# Side-chain substitutions in a minibinder against a halobacterial output domain

The target is the halobacterial output domain-containing protein from *Halodesulfurarchaeum formicicum*.

Target sequence: MMDNEGLAYRVIEAVAQKSGKSPESLSPPLYDVIDPDALDALMAHSSEDVRVSFKYNGYNVQVSGDGTVSVTSSDAMEPDPTASE

Starting binder sequence: SSFMSLEEVRRKIRDLLRELAEEGVSEEDKEFIEDAIEIVSDPDSELEEAKRALRGALRILKRMGKTEAYAWLQNLFVIFMGLIRRARRRRRRQ

Predicted starting complex, target first:
């Protein structure tokens, strides 16, 4: 329960770490992409199977109801030639 | 590796708010910002009071067209809330 309430914070943390930037210098702010309070509220009451995905700062971000935050680069389209046709 | 502590986040918010207070804001806005600095710096401030102070500062930044500072404070606000909630949980458990 508590972990899901801090997911927006963990998104910023994870993206800052991946990018090597300070968290406050991530631009545009997370708020421009997804309301951080709404994300936390939604996930706090979601089952483990619920996932929310969005792009932020050139990364693919996925947040799961089990409290997992996944950040992968999307600087270019994934180099999988069979995907997304 | 080393993410910001709550005290480091408070310092960064204070520095941003002090810079804003120097930026030719109205006297009323300056007084609001100075109050916001005190509220954010006080570890005993109620969470809702801190949220209102920071949202008010965000409104001032937006009104002044300070796009980069606005983005910085938006992210610092999220980090601050996350760290405060962690600290409150620790106190609740004792």
């Amino acid at each position: 329960m508590m972990d899901n309430e801090g997911l927006a914070y963990r998104v910023i943390e994870a993206v800052a770490q991946k990018s090597g930037k300070s968290p406050e210098s991530l631009s545009p702010p997370l708020y421009d992409v997804i309301d951080p309070d709404a994300l936390d509220a939604l996930m706090a009451h979601s089952s483990e199977d619920v996932r929310v995905s969005f792009k932020y700062n050139g990364y693919n971000v996925q947040v799961s109801g089990d409290g997992t935050v996944s950040v992968t680069s999307s600087d270019a389209m994934e180099p999988d030639p069979t995907a997304s046709e | 590796s080393s993410f910001m502590s709550l005290e480091e986040v408070r310092r960064k918010i204070r520095d941003l708010l002090r810079e804003l207070a120097e930026e030719g804001v109205s006297e009323e806005d300056k007084e609001f910002i100075e109050d916001a600095i005190e509220i954010v710096s006080d570890p005993d401030s109620e969470l809702e009071e801190a949220k209102r102070a920071l949202r008010g500062a965000l409104r001032i930044l937006k009104r002044m067209g300070k796009t980069e500072a606005y983005a910085w404070l938006q992210n610092l606000f999220v980090i601050f809330m996350g760290l405060i909630r962690r600290a409150r949980r620790r106190r609740r458990r004792q």

All structures and binding effects here are computed, and only experiments could confirm them.

## Round 1: Asn75Trp

Asn75Trp is expected to hurt binding severely. Asn75, on the binder's fourth helix, lies against target Ile12 and Pro29 and hydrogen-bonds to Tyr56 and the backbone of Pro23, Leu26 and Leu30. With tryptophan there, the binder can no longer be placed reliably on the target. The indole is probably too large, and it cannot both donate and accept hydrogen bonds as an amide does.

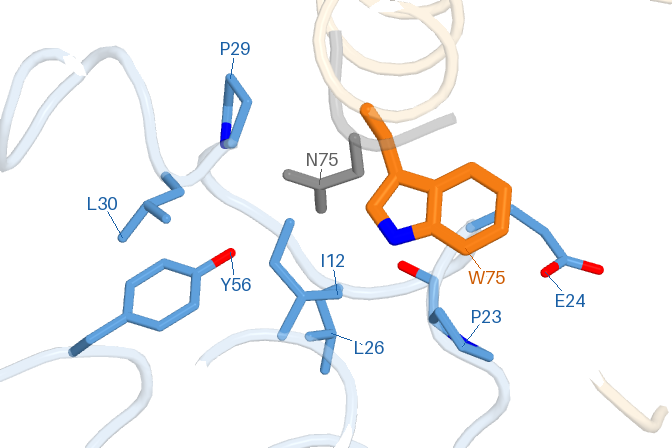
Asn75Trp, with the old side chain in gray, the new one in orange, and target residues including Ile12, Pro23, Leu30 and Tyr56 in blue. Dashes in these pictures mark polar contacts in a single prediction; the description keeps to bonds found in a majority of the models.

## Round 2: Val78Ala

The predicted effect of Val78Ala is strongly negative. One turn along from Asn75, the valine nestles among target Ala8, Tyr9, Ile12 and Pro36. The alanine variant yields no trustworthy complex, presumably because a lone methyl group leaves this hydrophobic pocket underfilled.

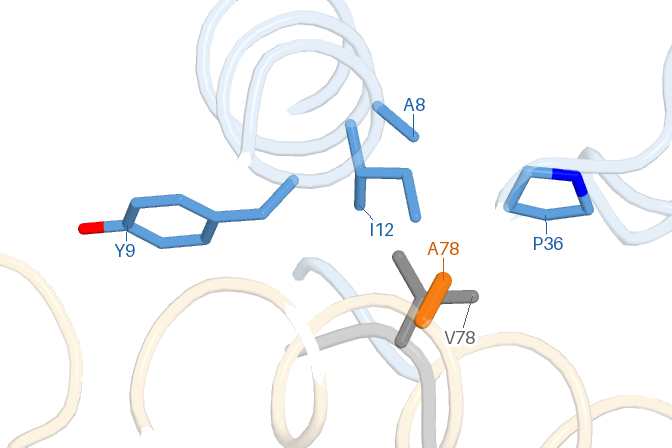
Val78Ala among target Ala8, Tyr9, Ile12 and Pro36.

## Round 3: Phe3Ile

Phe3Ile is expected to make little difference and is not kept. From the binder's N-terminal loop, phenylalanine reaches target Tyr9, Glu13 and Pro23, whereas isoleucine only grazes Glu13. The ring's contacts apparently bring little net benefit.

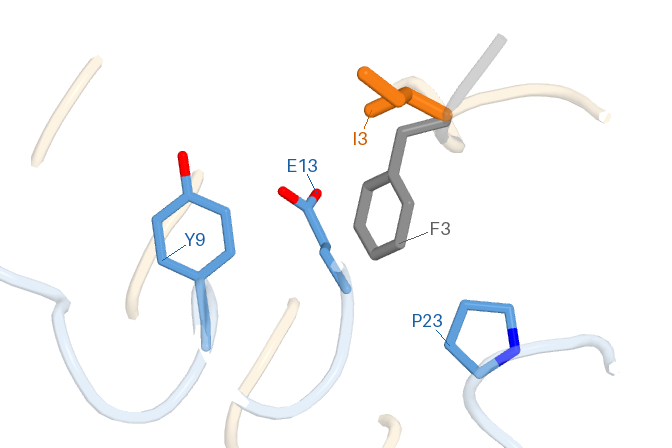
Phe3Ile with target Tyr9, Glu13 and Pro23.

## Round 4: Trp72His

For Trp72His the predicted effect is neutral, so tryptophan stays. Either ring at this helix 4 position rests against target Glu24, suggesting that the contact does not need the full bulk of an indole.

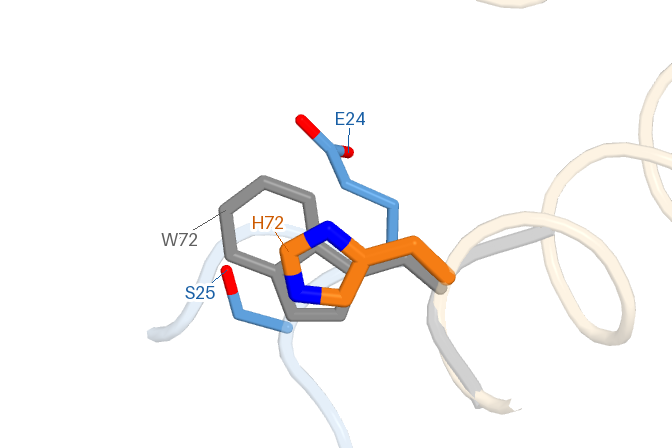
Trp72His beside target Glu24 and Ser25.

## Round 5: Leu83Glu

Leu83Glu is expected to hurt. The leucine, farther along helix 4, leans on target Tyr9, and glutamate replaces that packing with a hydrogen bond to the same residue. The bond probably fails to repay the lost nonpolar contact and the cost of drawing a carboxylate out of water.

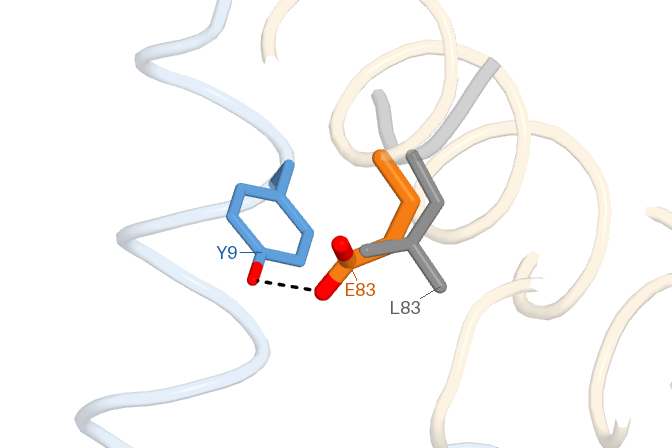
Leu83Glu next to target Tyr9.

## Round 6: Arg89Lys

Arg89Lys leaves predicted binding about the same and is not carried forward. Near the end of helix 4, arginine lies against target Met2, while lysine just brushes Asp3. The contact with the target's N-terminal loop seems to count for little.

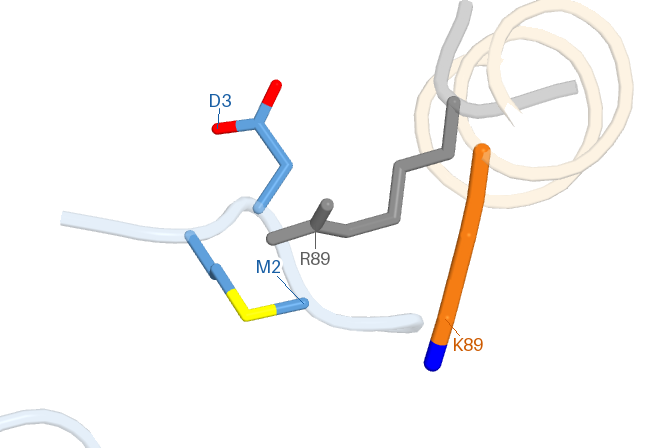
Arg89Lys with target Met2 and Asp3.

## Round 7: Leu76Gln

The predicted effect of Leu76Gln is negative. On helix 4, leucine sits against target Glu24, which glutamine hardly reaches. Binder Lys12 also loses its salt bridge to Glu24, Trp72 its packing against that glutamate, and Met4 its contact with target Pro23. The leucine may therefore help seat this whole patch.

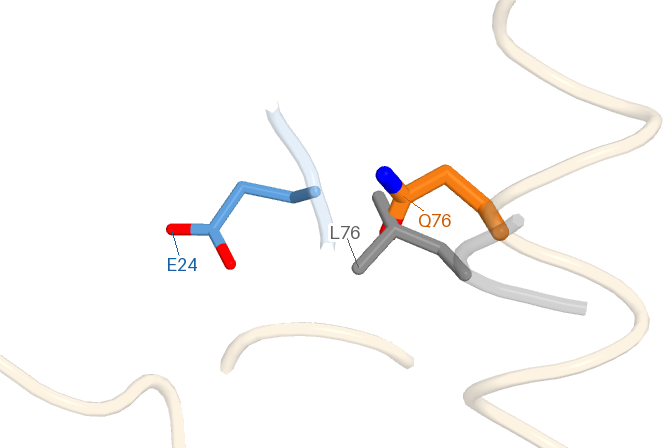
Leu76Gln beside target Glu24.

## Round 8: Val78Ile

Val78Ile is expected to hurt binding. Isoleucine retains valine's contacts with target Ala8, Tyr9, Ile12 and Pro36 and adds Leu30. Taken with the alanine result, this suggests a pocket closely matched to valine, where an extra contact can mean crowding.

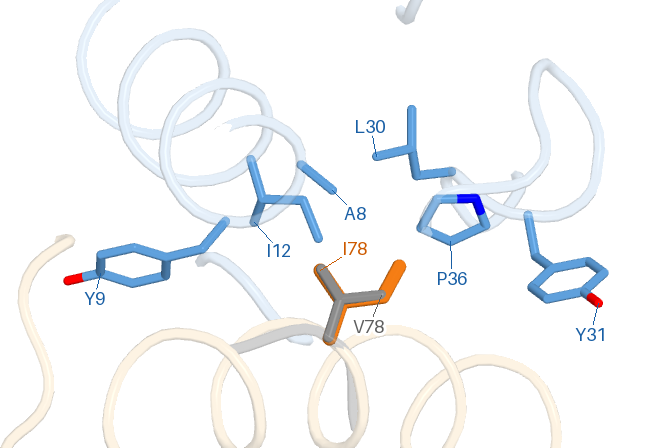
Val78Ile among target Ala8, Tyr9, Ile12, Leu30, Tyr31 and Pro36.

## Round 9: Lys12Arg

Lys12Arg has a negative predicted effect. From helix 1, both side chains lie against target Glu24 and form a salt bridge with it, and the variant even gains a hydrogen bond from binder Trp72 to the Glu24 backbone. The contacts do not explain the loss.

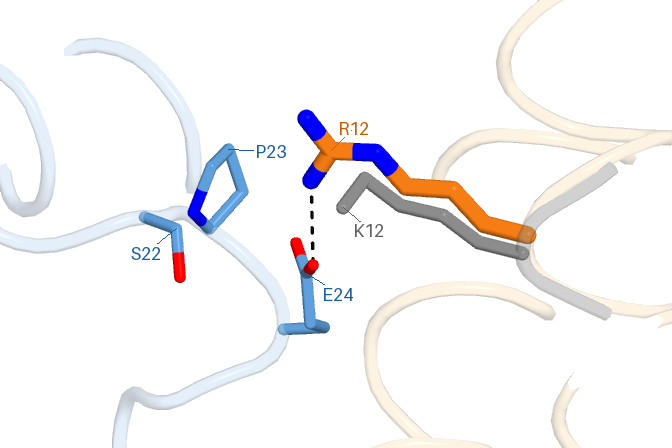
Lys12Arg with target Ser22, Pro23 and Glu24.

## Round 10: Phe3Pro

Phe3Pro is expected to help, and this variant replaces the starting sequence as the best design so far. Proline gives up the ring's packing with target Tyr9 and Pro23 and only skims Glu13. Elsewhere, binder Arg85 gains a salt bridge to target Asp37, while Asn75 loses its hydrogen bond to the backbone of target Leu26.

Isoleucine sheds the same ring contacts without benefit, so removing phenylalanine is unlikely to be the whole explanation. Proline's restricted backbone may favor a more suitable loop conformation.

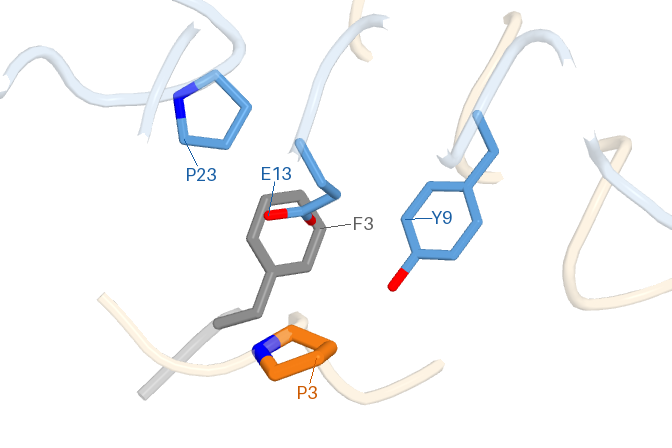
Phe3Pro with target Tyr9, Glu13 and Pro23.

## Round 11: Lys12Arg

With Pro3 in place, Lys12Arg is again expected to hurt. The packing and salt bridge with target Glu24 persist, and binder Asn75 recovers its bond to the target's Leu26 backbone. Nothing in these contacts accounts for the penalty, though its recurrence suggests that charge alone does not define what position 12 needs.

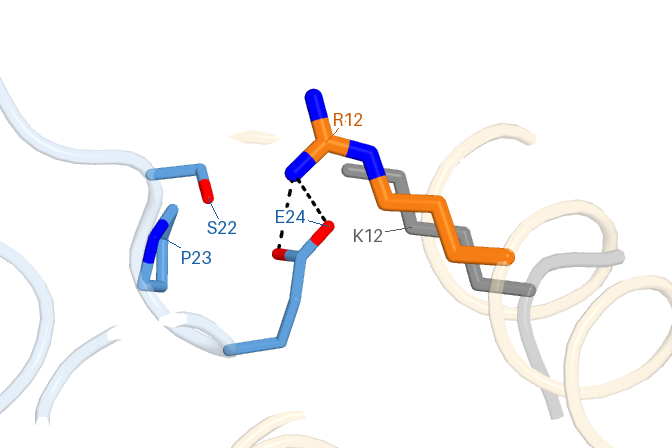
Lys12Arg near target Ser22, Pro23 and Glu24.

## Round 12: Val78Ile

In the Pro3 design, the predicted effect of Val78Ile is strongly negative. Isoleucine adds target Leu30 and Tyr31 to valine's neighbors. Binder Asn75 regains its bond to the target's Leu26 backbone but loses the one to Tyr56, and binder Arg85 loses its bridge to target Asp37. The extra bulk plausibly nudges helix 4, disturbing polar contacts on either side.

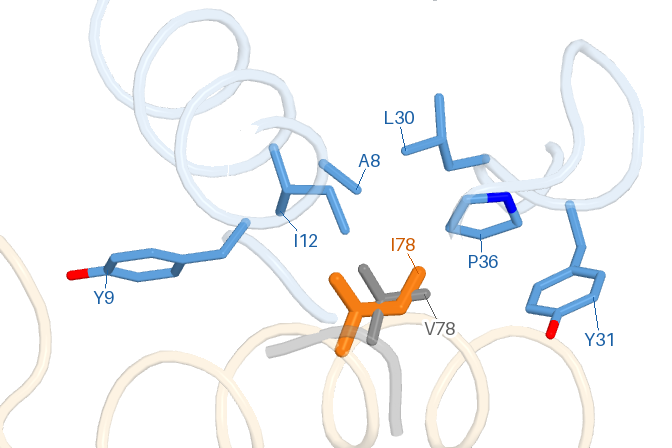
Val78Ile with target Ala8, Tyr9, Ile12, Leu30, Tyr31 and Pro36.

## Round 13: Trp72Phe

Trp72Phe is expected to hurt. Phenylalanine still meets target Glu24, and binder Asn75 recovers its bond to the backbone of target Leu26. Unlike tryptophan and histidine, however, this ring has no polar NH group, which may make it a poorer neighbor for a carboxylate.

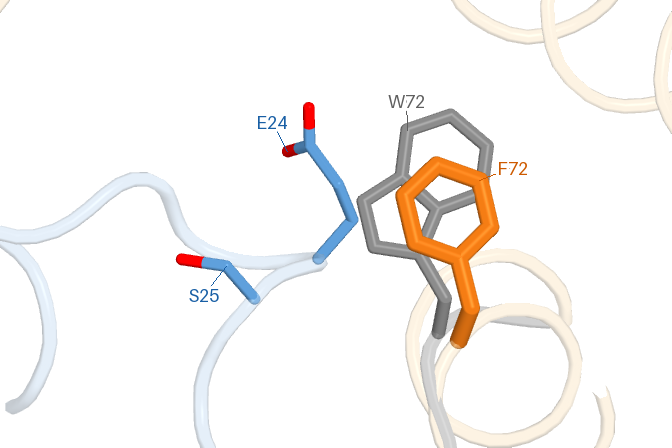
Trp72Phe beside target Glu24 and Ser25.

## Round 14: Trp72Lys

The predicted effect of Trp72Lys is strongly positive, and it joins Pro3 in the best design so far. Lysine lies against target Glu24 as tryptophan does, while binder Arg85 switches its salt bridge from target Asp37 to Asp40.

A flexible, positively charged side chain should suit an acidic neighbor. That fits the series at position 72, with phenylalanine lowest, the NH-bearing rings in between and lysine highest. No salt bridge from Lys72 appears in the model, however, so the electrostatic explanation remains an inference.

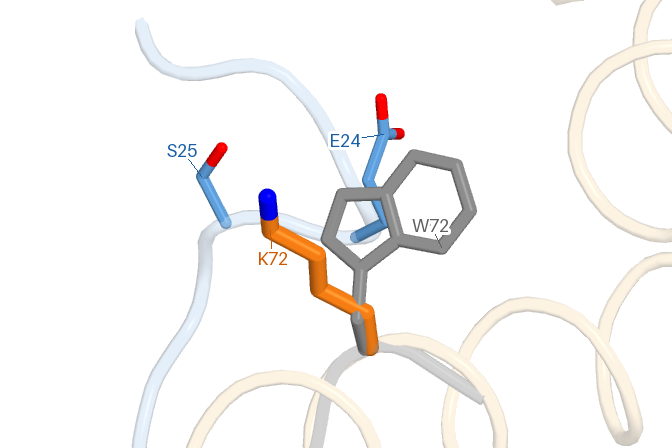
Trp72Lys beside target Glu24 and Ser25.

## Round 15: Gln74Met

Gln74Met is expected to hurt binding. Both side chains reach from helix 4 to target Pro29 and Tyr31, but with methionine the bridge from binder Arg85 to target Asp40 disappears. That distant loss may contribute, or the site may simply prefer a polar amide.

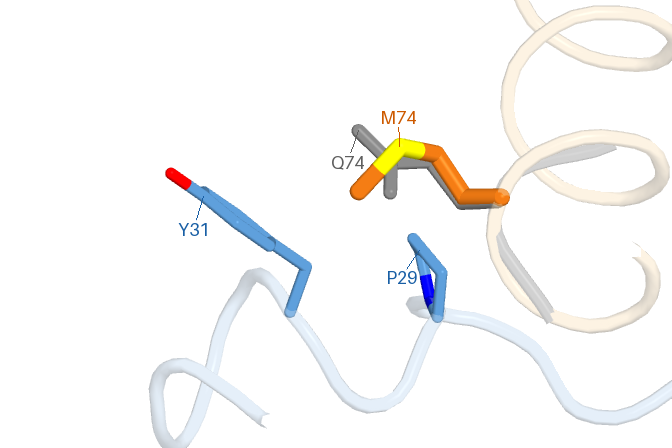
Gln74Met with target Pro29 and Tyr31.

## Round 16: Ala71Gly

Ala71Gly has a positive predicted effect and is carried forward with Pro3 and Lys72. On helix 4, alanine presses against target Pro29, whereas glycine makes only glancing contact. Glycine usually costs helix stability, but removing the methyl group might let the helix settle more comfortably. The contacts alone do not establish why it helps.

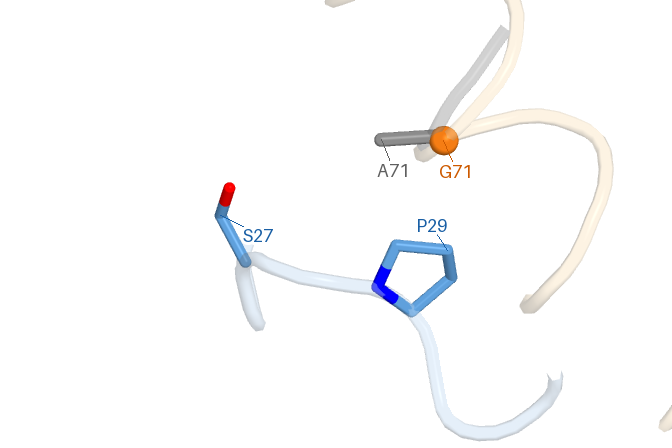
Ala71Gly near target Ser27 and Pro29.

## Round 17: Val78Ile

Introduced alongside Pro3, Gly71 and Lys72, Val78Ile is once more expected to hurt. Isoleucine again adds target Leu30 to valine's contacts, and this time binder Arg89 loses its packing against target Asp3. The knock-on changes differ between backgrounds while the penalty persists, which points to the fit of the pocket itself.

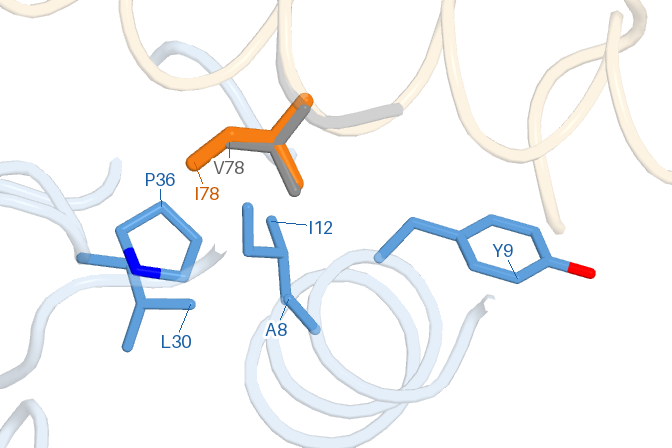
Val78Ile among target Ala8, Tyr9, Ile12, Leu30 and Pro36.

## Round 18: Asn75Tyr

For Asn75Tyr the predicted effect is sharply negative. In the best design so far, asparagine touches target Ile12 and Pro29 and hydrogen-bonds to Tyr56 and the backbone of Pro23 and Leu30. Tyrosine, like tryptophan, leaves no credible bound arrangement, probably because a large ring cannot fit where the amide sits, even with a hydroxyl to offer.

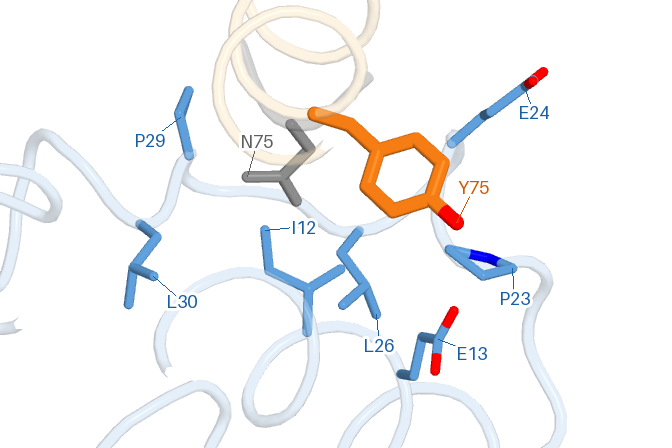
Asn75Tyr with target residues including Ile12, Pro23, Leu26, Pro29 and Leu30.

## Round 19: Arg89Ala

Arg89Ala is expected to leave binding essentially unchanged, and arginine is retained. By now the arginine lies against target Asp3 and hydrogen-bonds to its backbone, while alanine makes no lasting contact. As with lysine, the result suggests that this edge of the interface is dispensable.

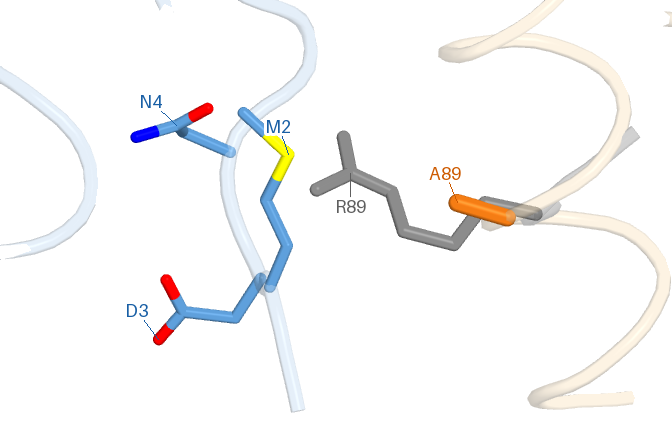
Arg89Ala with target Met2, Asp3 and Asn4.

## The final design and what the target wants

The best design overall is Phe3Pro+Ala71Gly+Trp72Lys, and its predicted effect relative to the start is strongly positive, with a confidently modelled interface.

Final binder sequence: SSPMSLEEVRRKIRDLLRELAEEGVSEEDKEFIEDAIEIVSDPDSELEEAKRALRGALRILKRMGKTEAYGKLQNLFVIFMGLIRRARRRRRRQ

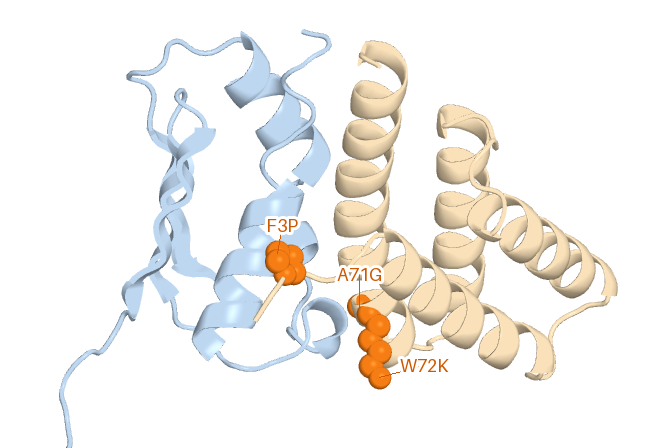
The final complex, with the target in pale blue, the binder in pale orange and the side chains changed by Phe3Pro+Ala71Gly+Trp72Lys as orange spheres.

The predictions favor an interface carried by binder helix 4 and centered on Asn75 and Val78. Position 75 calls for a compact amide that bonds to the target's backbone and Tyr56, and position 78 for a valine-sized group among target Ala8, Tyr9, Ile12 and Pro36. Around them, leucine is favored at 76 and 83, against target Glu24 and Tyr9 respectively, and glutamine at 74, beside target Pro29 and Tyr31.

Near target Glu24, the models prefer lysine at both binder positions 12 and 72. They also favor proline at 3 and glycine at 71, although both reduce direct contact, while position 89 tolerates lysine or alanine.

The predictions argue most strongly against large aromatics at 75 and against shrinking or enlarging Val78. They also disfavor polar replacements for the two leucines, arginine at 12, phenylalanine at 72 and methionine at 74.